The target was DNA gyrase subunit A from Kineosporia.

Target sequence: MNETDIAEARQRLHILRGFEVAMSRRDEVFETVEAAADADEARTKLSERFDLSEHQAQAVLSLQISQWSTGMREWRTAEIARCEELLKGADPA

Starting nanobody, numbered sequentially along the chain: QVQLVESGGGLVQAGGSLRLSCAASGSISSFDVMGWYRQAPGKQRDFLAVIFDDGSAYYADSVKGRFTISRDNAKNTAYLQMNSLKVEDTAVYYCAATSYEDGNIIYWGQGTQVTVSS

Modelled complex:
Amino acid sequence: MNETDIAEARQRLHILRGFEVAMSRRDEVFETVEAAADADEARTKLSERFDLSEHQAQAVLSLQISQWSTGMREWRTAEIARCEELLKGADPA
Amino acid sequence: QVQLVESGGGLVQAGGSLRLSCAASGSISSFDVMGWYRQAPGKQRDFLAVIFDDGSAYYADSVKGRFTISRDNAKNTAYLQMNSLKVEDTAVYYCAATSYEDGNIIYWGQGTQVTVSS
Repeated sequence: MNETDIAEARQRLHILRGFEVAMSRRDEVFETVEAAADADEARTKLSERFDLSEHQAQAVLSLQISQWSTGMREWRTAEIARCEELLKGADPA
Repeated sequence: QVQLVESGGGLVQAGGSLRLSCAASGSISSFDVMGWYRQAPGKQRDFLAVIFDDGSAYYADSVKGRFTISRDNAKNTAYLQMNSLKVEDTAVYYCAATSYEDGNIIYWGQGTQVTVSS
């Protein structure tokens, strides 16, 4: 496993953790976005309210609405498991 | 511009096997994740399996041991081998795929019918 694969897995896991935070508080996420004047304001409010990085907040805003369905949780769980497995082969920084 | 097309569905007797294929075409040259769902009439669409571009595969508990997902990256195609089919496996089977470079969009196929008769 090379450094590029490890960096990509860390990046993806970071994004997926943001999705899990947002999905656990979905009503609040939609309330926050509805109250924002535009996409930039929505991203900032999401980042502040949910303690998300700017990358995570942007990713949440970019989700297809269908991906909020409960059936997509298993897809995300598999992605998280795969990222965690890849990172087990890496030395701690 | 991305199209997923499922094939290989049909009528099979209980205890039998089928192999489904999902061929991807269009503007995306590779997918990070490809997977299968199914939906029986009047029920929610159920997760079955996903496979990553390195061949790592993850399964719903309900199909472990009977279903095997695989992929051919050169053909941009995923497969679902279904063995020991039961009447309860009767459903429309949907392929799905995502590329991390495309903003996490999930692309869906139109579905292929699998009917398991007793």

All structures and effects on binding described here were computed, not measured.

## Step 1: positions 98, 101 and 106

In the prediction, the binder changes T98->L, E101->S and I106->V appeared to have no effect on binding, so the starting design remained the reference. Within CDR3, L98 rested against target W75 as threonine had, and position 101 had no steady contact in either form. The shorter V106 kept the backbone hydrogen bond to target Q64 and the contact with Q67, but no longer reached M72 or W75.

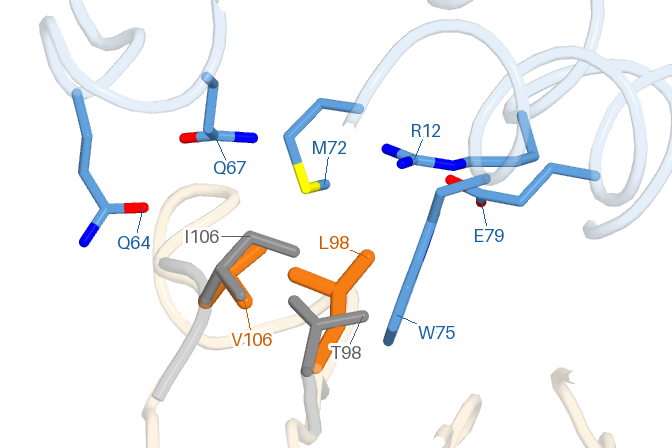
I106->V and T98->L near target Q64, Q67, M72 and W75, with old side chains gray, new ones orange and target residues blue. Each close-up shows one of several predicted models, with close polar atoms joined by dashes; the description keeps to bonds found in a majority of the models.

## Step 2: positions 98 and 105

If tested, T98->S with I105->D was expected to come out ahead of the reference, and both changes were carried forward. S98 only grazed target W75, while D105 lay against target Q64 as isoleucine had. Aspartate may have suited that polar neighbour better, but no new contact explained the gain.

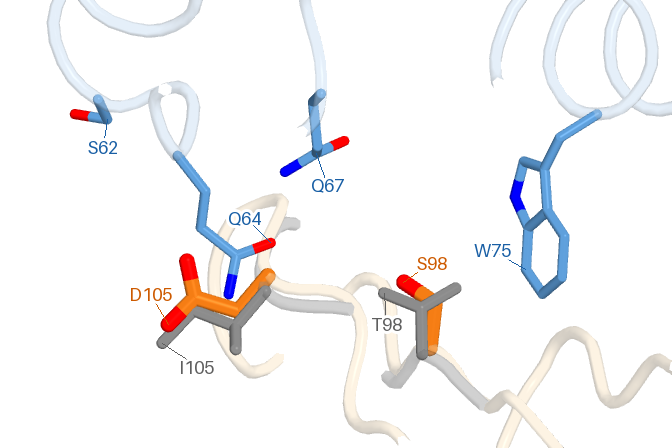
I105->D and T98->S with target S62, Q64, Q67 and W75.

## Step 3: positions 35 and 58

What G35->F and Y58->I did to predicted binding was weaken it greatly, and neither was kept. The variant could not be placed reliably on the target. In the reference, binder Y58 covered target A78, A81 and R82 and hydrogen-bonded to the R82 backbone, a bond isoleucine's side chain cannot make. Binder G35 just brushed target W75, so a phenyl ring there may have caused crowding.

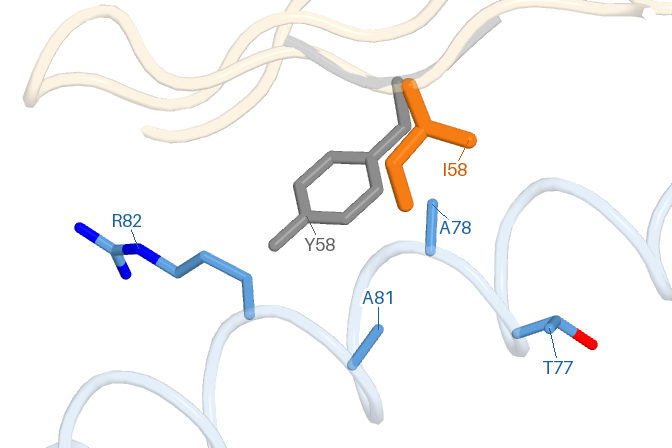
Y58->I laid onto the reference pose, beside target T77, A78, A81 and R82.

## Step 4: positions 52 and 53

F52->Y with D53->Q was a predicted setback, and the reference stood. Y52 gained a hydrogen bond to the backbone of target E79 and still touched E79 and R82, but lost phenylalanine's nonpolar contact with A78. Neutral Q53 gave up the salt bridge to target R82. A new hydrogen bond from binder S56 to that arginine apparently did not compensate.

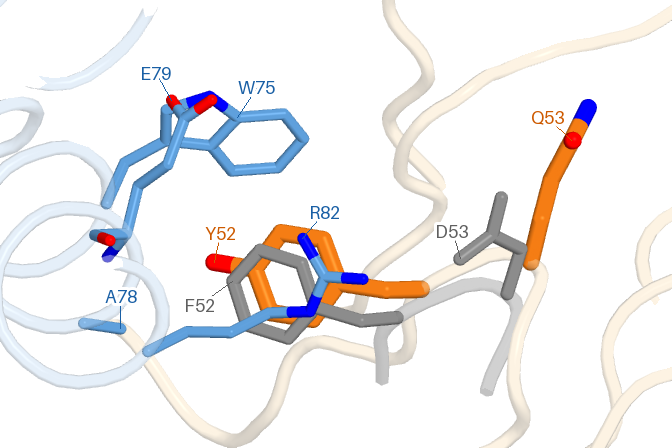
F52->Y and D53->Q with target W75, A78, E79 and R82.

## Step 5: positions 100 and 106

The computed effect of Y100->W and I106->V was weaker binding, and the pair was dropped. W100 kept tyrosine's contact with target R12 and a hydrogen bond to E79, but leaned on C83 instead of E79. V106 again fell short of target M72 and W75. Elsewhere, binder W108 met target M72 and binder D53 lost its salt bridge to target R82, so the cost could not be assigned to one site.

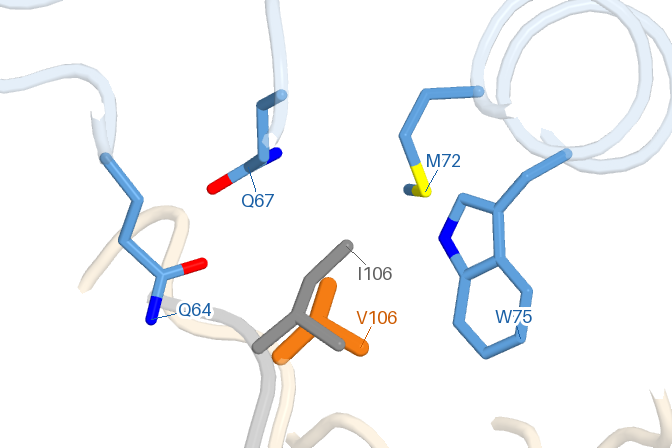
I106->V with target Q64, Q67, M72 and W75.

## Step 6: positions 52 and 105

F52->E and D105->H appeared to impair modelled binding severely, leaving the reference unchanged. No dependable complex emerged. Binder F52 had lain across target A78, E79 and R82, and binder D105 against target Q64. Glutamate at 52 removed the ring and would have put a negative charge near target E79, a plausible cause, although the histidine may have contributed.

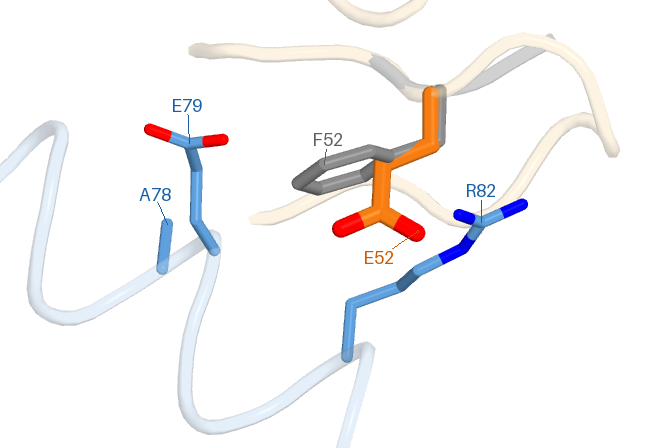
F52->E laid onto the reference pose, beside target A78, E79 and R82.

## Step 7: positions 33 and 106

If tested, V33->T with I106->V was expected to fall far behind the reference, which was retained. The variant's placement was too uncertain to assign contacts. Both original side chains had touched target W75. Threonine added a hydroxyl to that hydrophobic contact, and V106 had missed the tryptophan in earlier steps, so the pair may have loosened the grip on it at two points.

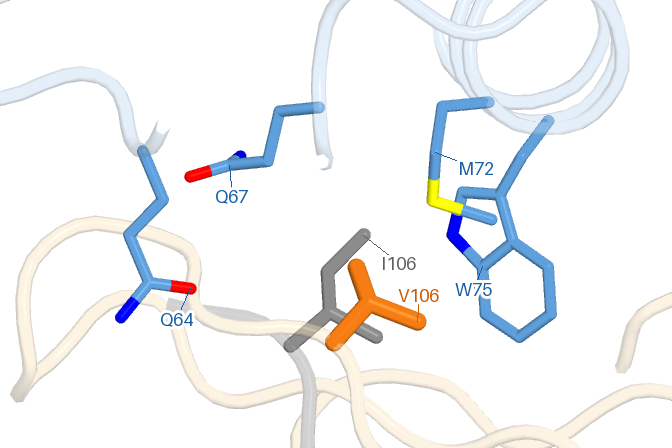
I106->V beside target Q64, Q67, M72 and W75.

## Step 8: positions 53 and 104

What D53->N and N104->E did to predicted binding was strengthen it, and this variant became the reference. E104 turned a hydrogen bond with target R12 into a salt bridge, kept the F19 contact and the backbone hydrogen bond to Q67, and with its greater length also reached A59 and S62. These gains probably outweighed the loss at position 53, where asparagine surrendered the salt bridge to target R82 and held no steady contact.

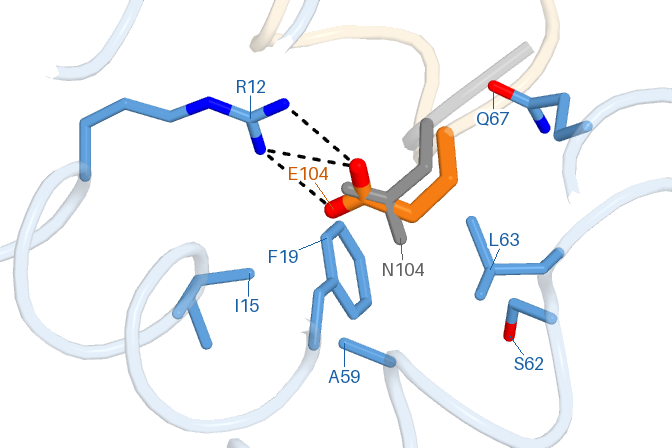
N104->E among target R12, F19, A59, S62 and Q67.

## Step 9: positions 52 and 56

F52->L with S56->G was modelled as a large setback and was not adopted. L52 still touched target R82 but lost A78 and E79, suggesting that a branched side chain could not span the helix as the flat ring had. G56 lost most of serine's contact with target R82. Binder V33 picked up a contact with target E79, evidently too little to offset this.

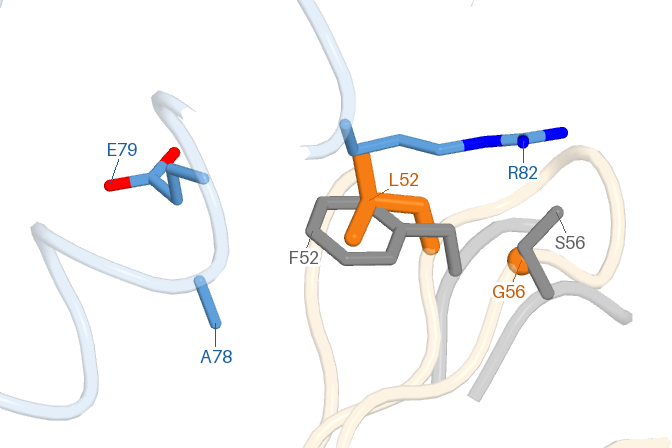
F52->L and S56->G with target A78, E79 and R82.

## Step 10: positions 104 and 105

The expected effect of E104->N and D105->I was that binding got weaker, so the reference held. Both changes restored starting residues. N104 made a hydrogen bond to target R12 in place of the salt bridge and lost A59 and S62, while I105 touched target Q64 as aspartate had. The result fitted a preference for acidic side chains in this part of CDR3, without separating the two positions.

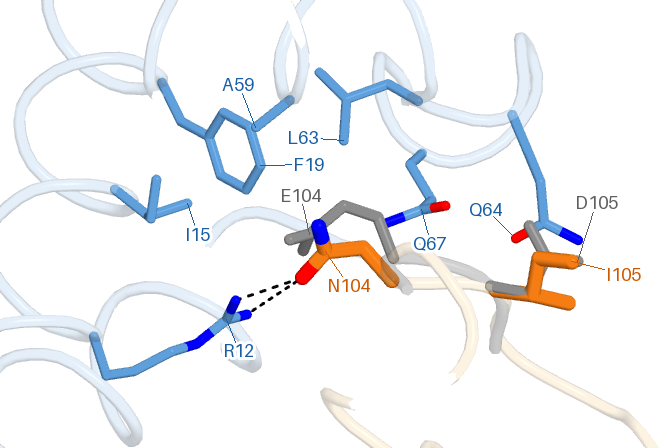
E104->N and D105->I with target R12, F19, A59, Q64 and Q67.

## Step 11: positions 52, 100 and 105

F52->L, Y100->R and D105->P appeared to impair predicted binding sharply and were discarded. With no trustworthy pose, causes could only be inferred. Leucine at 52 had covered less of the helix in step 9. Arginine at 100 would have brought a like charge to target R12, where tyrosine had rested, and proline may have distorted the loop beside target Q64.

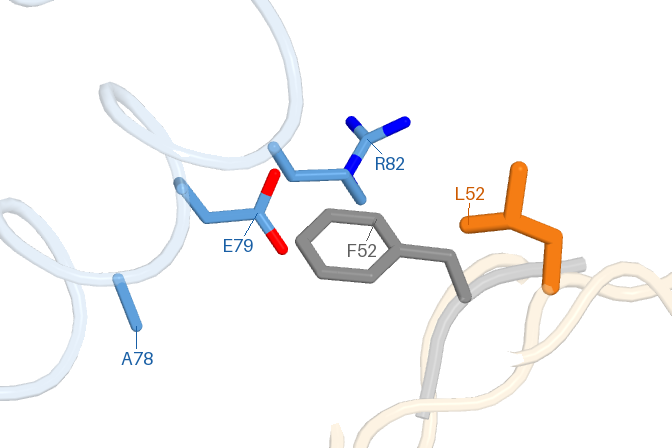
F52->L with target A78, E79 and R82.

## Step 12: positions 100 and 104

If tested, Y100->F with E104->L was predicted to finish far behind the reference, and neither change was retained. The binder found no well-defined position. Phenylalanine lacked the hydroxyl for the hydrogen bond to target E79, and leucine could not form the salt bridge to target R12. Hydrophobic bulk seemed a poor substitute for these two polar links.

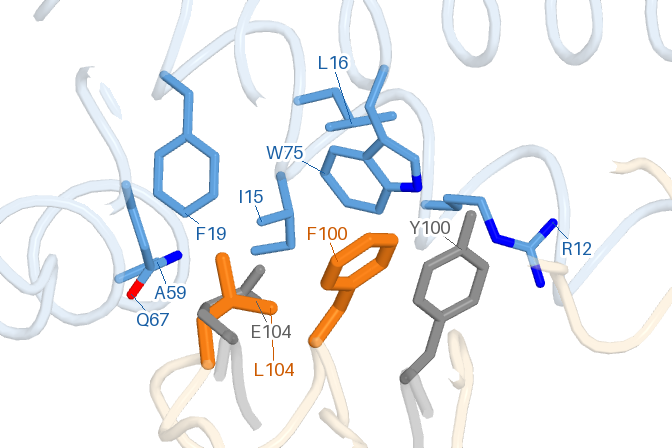
E104->L and Y100->F with target R12, F19, A59, Q67 and W75.

## Step 13: positions 57, 104 and 105

What A57->T, E104->N and D105->L did to computed binding was weaken it, and the reference stayed. Position 57 made no lasting contact either way, L105 remained against target Q64, and binder Y37 added packing against target G71. As in step 10, N104 lost the salt bridge to target R12 and the contacts with A59 and S62, the most visible candidate for the decline.

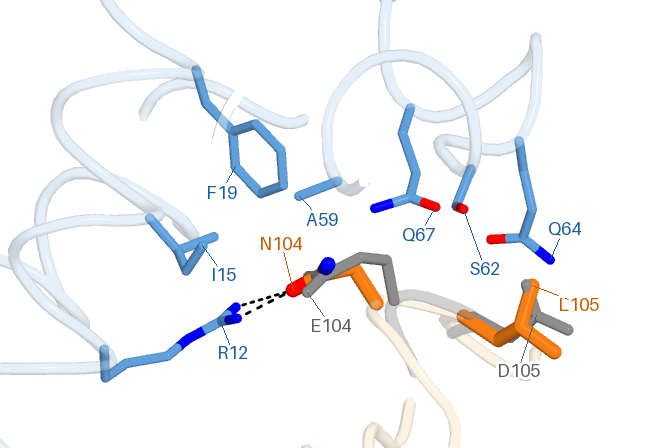
E104->N and D105->L with target R12, F19, A59, S62 and Q64.

## Step 14: positions 52 and 54

F52->W with D54->I was a likely setback for predicted binding and was set aside. W52 touched target A78, E79 and R82 just as phenylalanine had, but I54 exchanged a salt bridge with R82 for a glancing contact. Binder Y58 also stopped packing against that arginine, while binder F47 gained target W75. A looser hold on target R82 may have explained the result.

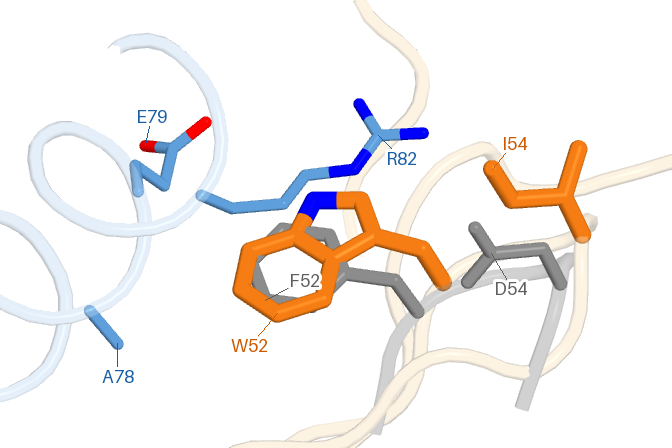
F52->W and D54->I with target A78, E79 and R82.

## Step 15: positions 54, 56 and 99

The predicted effect of D54->R, S56->E and S99->A was that binding got stronger, and all three entered the reference. R54 formed a new salt bridge with target D5, although it sat close to the like charge of R82. E56 kept serine's packing against target R82 and supplied the salt bridge that D54 had made. Position 99 had no steady contact before or after. The gain plausibly came from CDR2 pairing with two target charges instead of one.

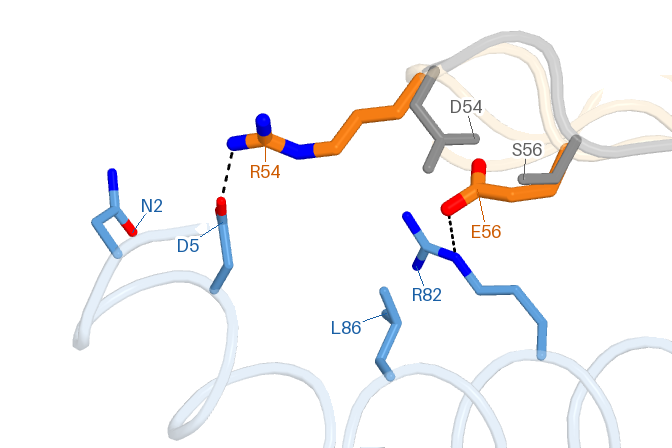
D54->R and S56->E with target N2, D5, R82 and L86.

## Step 16: positions 100 and 104

Y100->N and E104->M appeared to impair modelled binding heavily and were not carried forward. No reliable bound arrangement was obtained. Asparagine was probably too short to replace a ring lying against target R12 and E79, and methionine offered roughly glutamate's length without the charge that had paired with target R12.

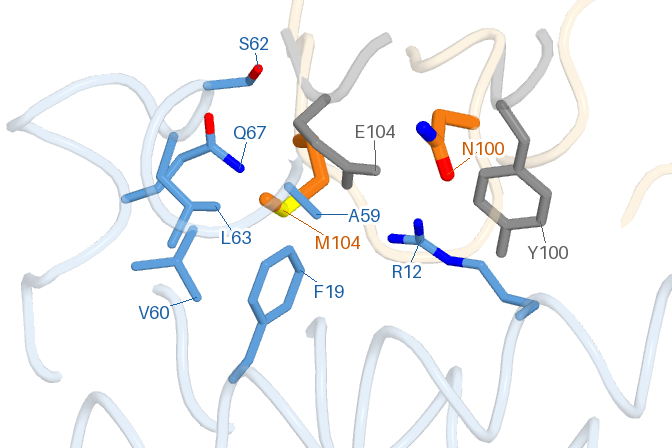
E104->M and Y100->N laid onto the reference pose, near target R12, F19, A59, S62 and Q67.

## Step 17: positions 52 and 58

If tested, F52->S with Y58->W was expected to trail the reference by a wide margin, and it was rejected. Its contacts could not be established. The two original rings had together covered target A78, E79, A81 and R82. Serine would have left much of that surface bare, and the bulkier tryptophan may not have reproduced tyrosine's hydrogen bond to the target R82 backbone.

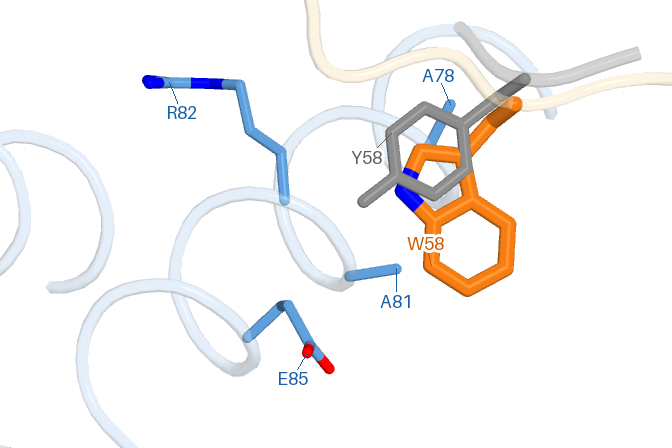
Y58->W with target A78, A81, R82 and E85.

## Step 18: positions 52, 100 and 104

What F52->D, Y100->S and E104->R did to predicted binding was weaken it drastically, so the reference was kept. The complex was again poorly defined. Two aromatic contacts were removed, and in the reference geometry binder D52 would have faced target E79 and binder R104 target R12. Both lost packing and charge repulsion were plausible causes.

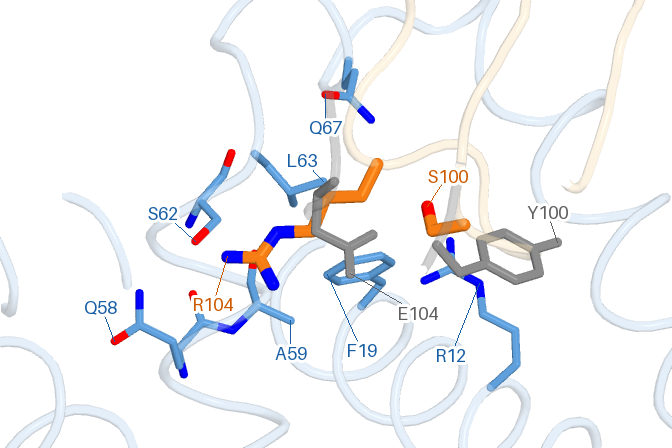
E104->R and Y100->S laid onto the reference pose, near target R12, F19, A59, S62 and Q67.

## Step 19: positions 58, 98 and 105

Y58->F, S98->H and D105->P were computed to be a major setback and were not kept. F58 still touched target A81 and R82 but lost A78 and, lacking a hydroxyl, the hydrogen bond to the R82 backbone. H98 gained packing against target W75, whereas P105 scarcely reached target Q64. Binder R54 no longer sat close to target R82. The unchanged binder E104 lost both its salt bridge to target R12 and its F19 contact, suggesting that CDR3 had shifted.

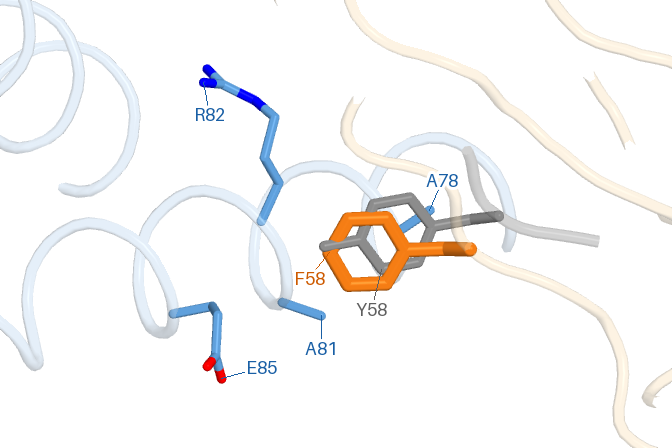
Y58->F with target A78, A81, R82 and E85.

## Resulting design and target preferences

The best design was the reference from step 15. It carried D53->N, D54->R, S56->E, T98->S, S99->A, N104->E and I105->D, and was predicted to bind far better than the starting nanobody, with a confidently modelled interface.

Final sequence: QVQLVESGGGLVQAGGSLRLSCAASGSISSFDVMGWYRQAPGKQRDFLAVIFNRGEAYYADSVKGRFTISRDNAKNTAYLQMNSLKVEDTAVYYCAASAYEDGEDIYWGQGTQVTVSS

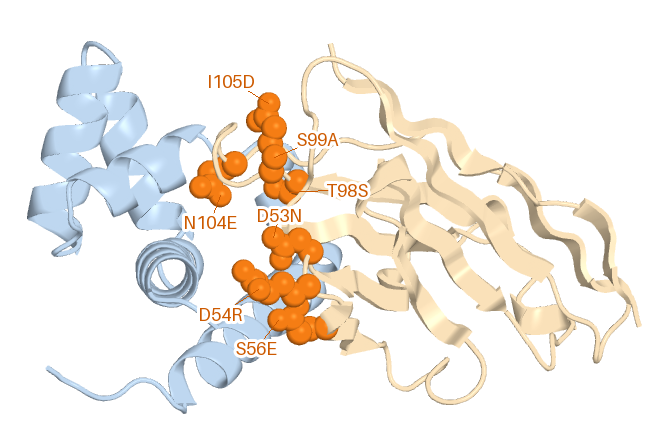
The whole final complex, with the target pale blue, the binder pale orange and side chains that differ from the start as orange spheres.

The predictions favored a hydrophobic centre flanked by matched charges, although changes always came in groups and individual roles were inferred. At the centre, binder V33, Y37, V50, A96 and I106 surrounded target W75, with binder F47 against target E74. Small residues at binder positions 35 and 98 were compatible with this arrangement.

In CDR2, the predictions favored phenylalanine at 52 and tyrosine at 58, lying along the target helix from A78 to R82. They also favored an acid paired with target R82, best supplied by binder E56 while binder R54 reached target D5. Binder N53 added a hydrogen bond to target R82 in the final complex. In CDR3, they favored tyrosine at 100 against target R12 and E79, glutamate at 104 paired with target R12 and, less certainly, aspartate at 105 beside target Q64.

The predictions argued against replacing binder F52, Y58 or Y100, since every variant that did so fell behind, even with another aromatic residue. They also disfavored combinations that removed or reversed the negative charge at 104, put proline at 105, or added polarity at 33 or bulk at 35.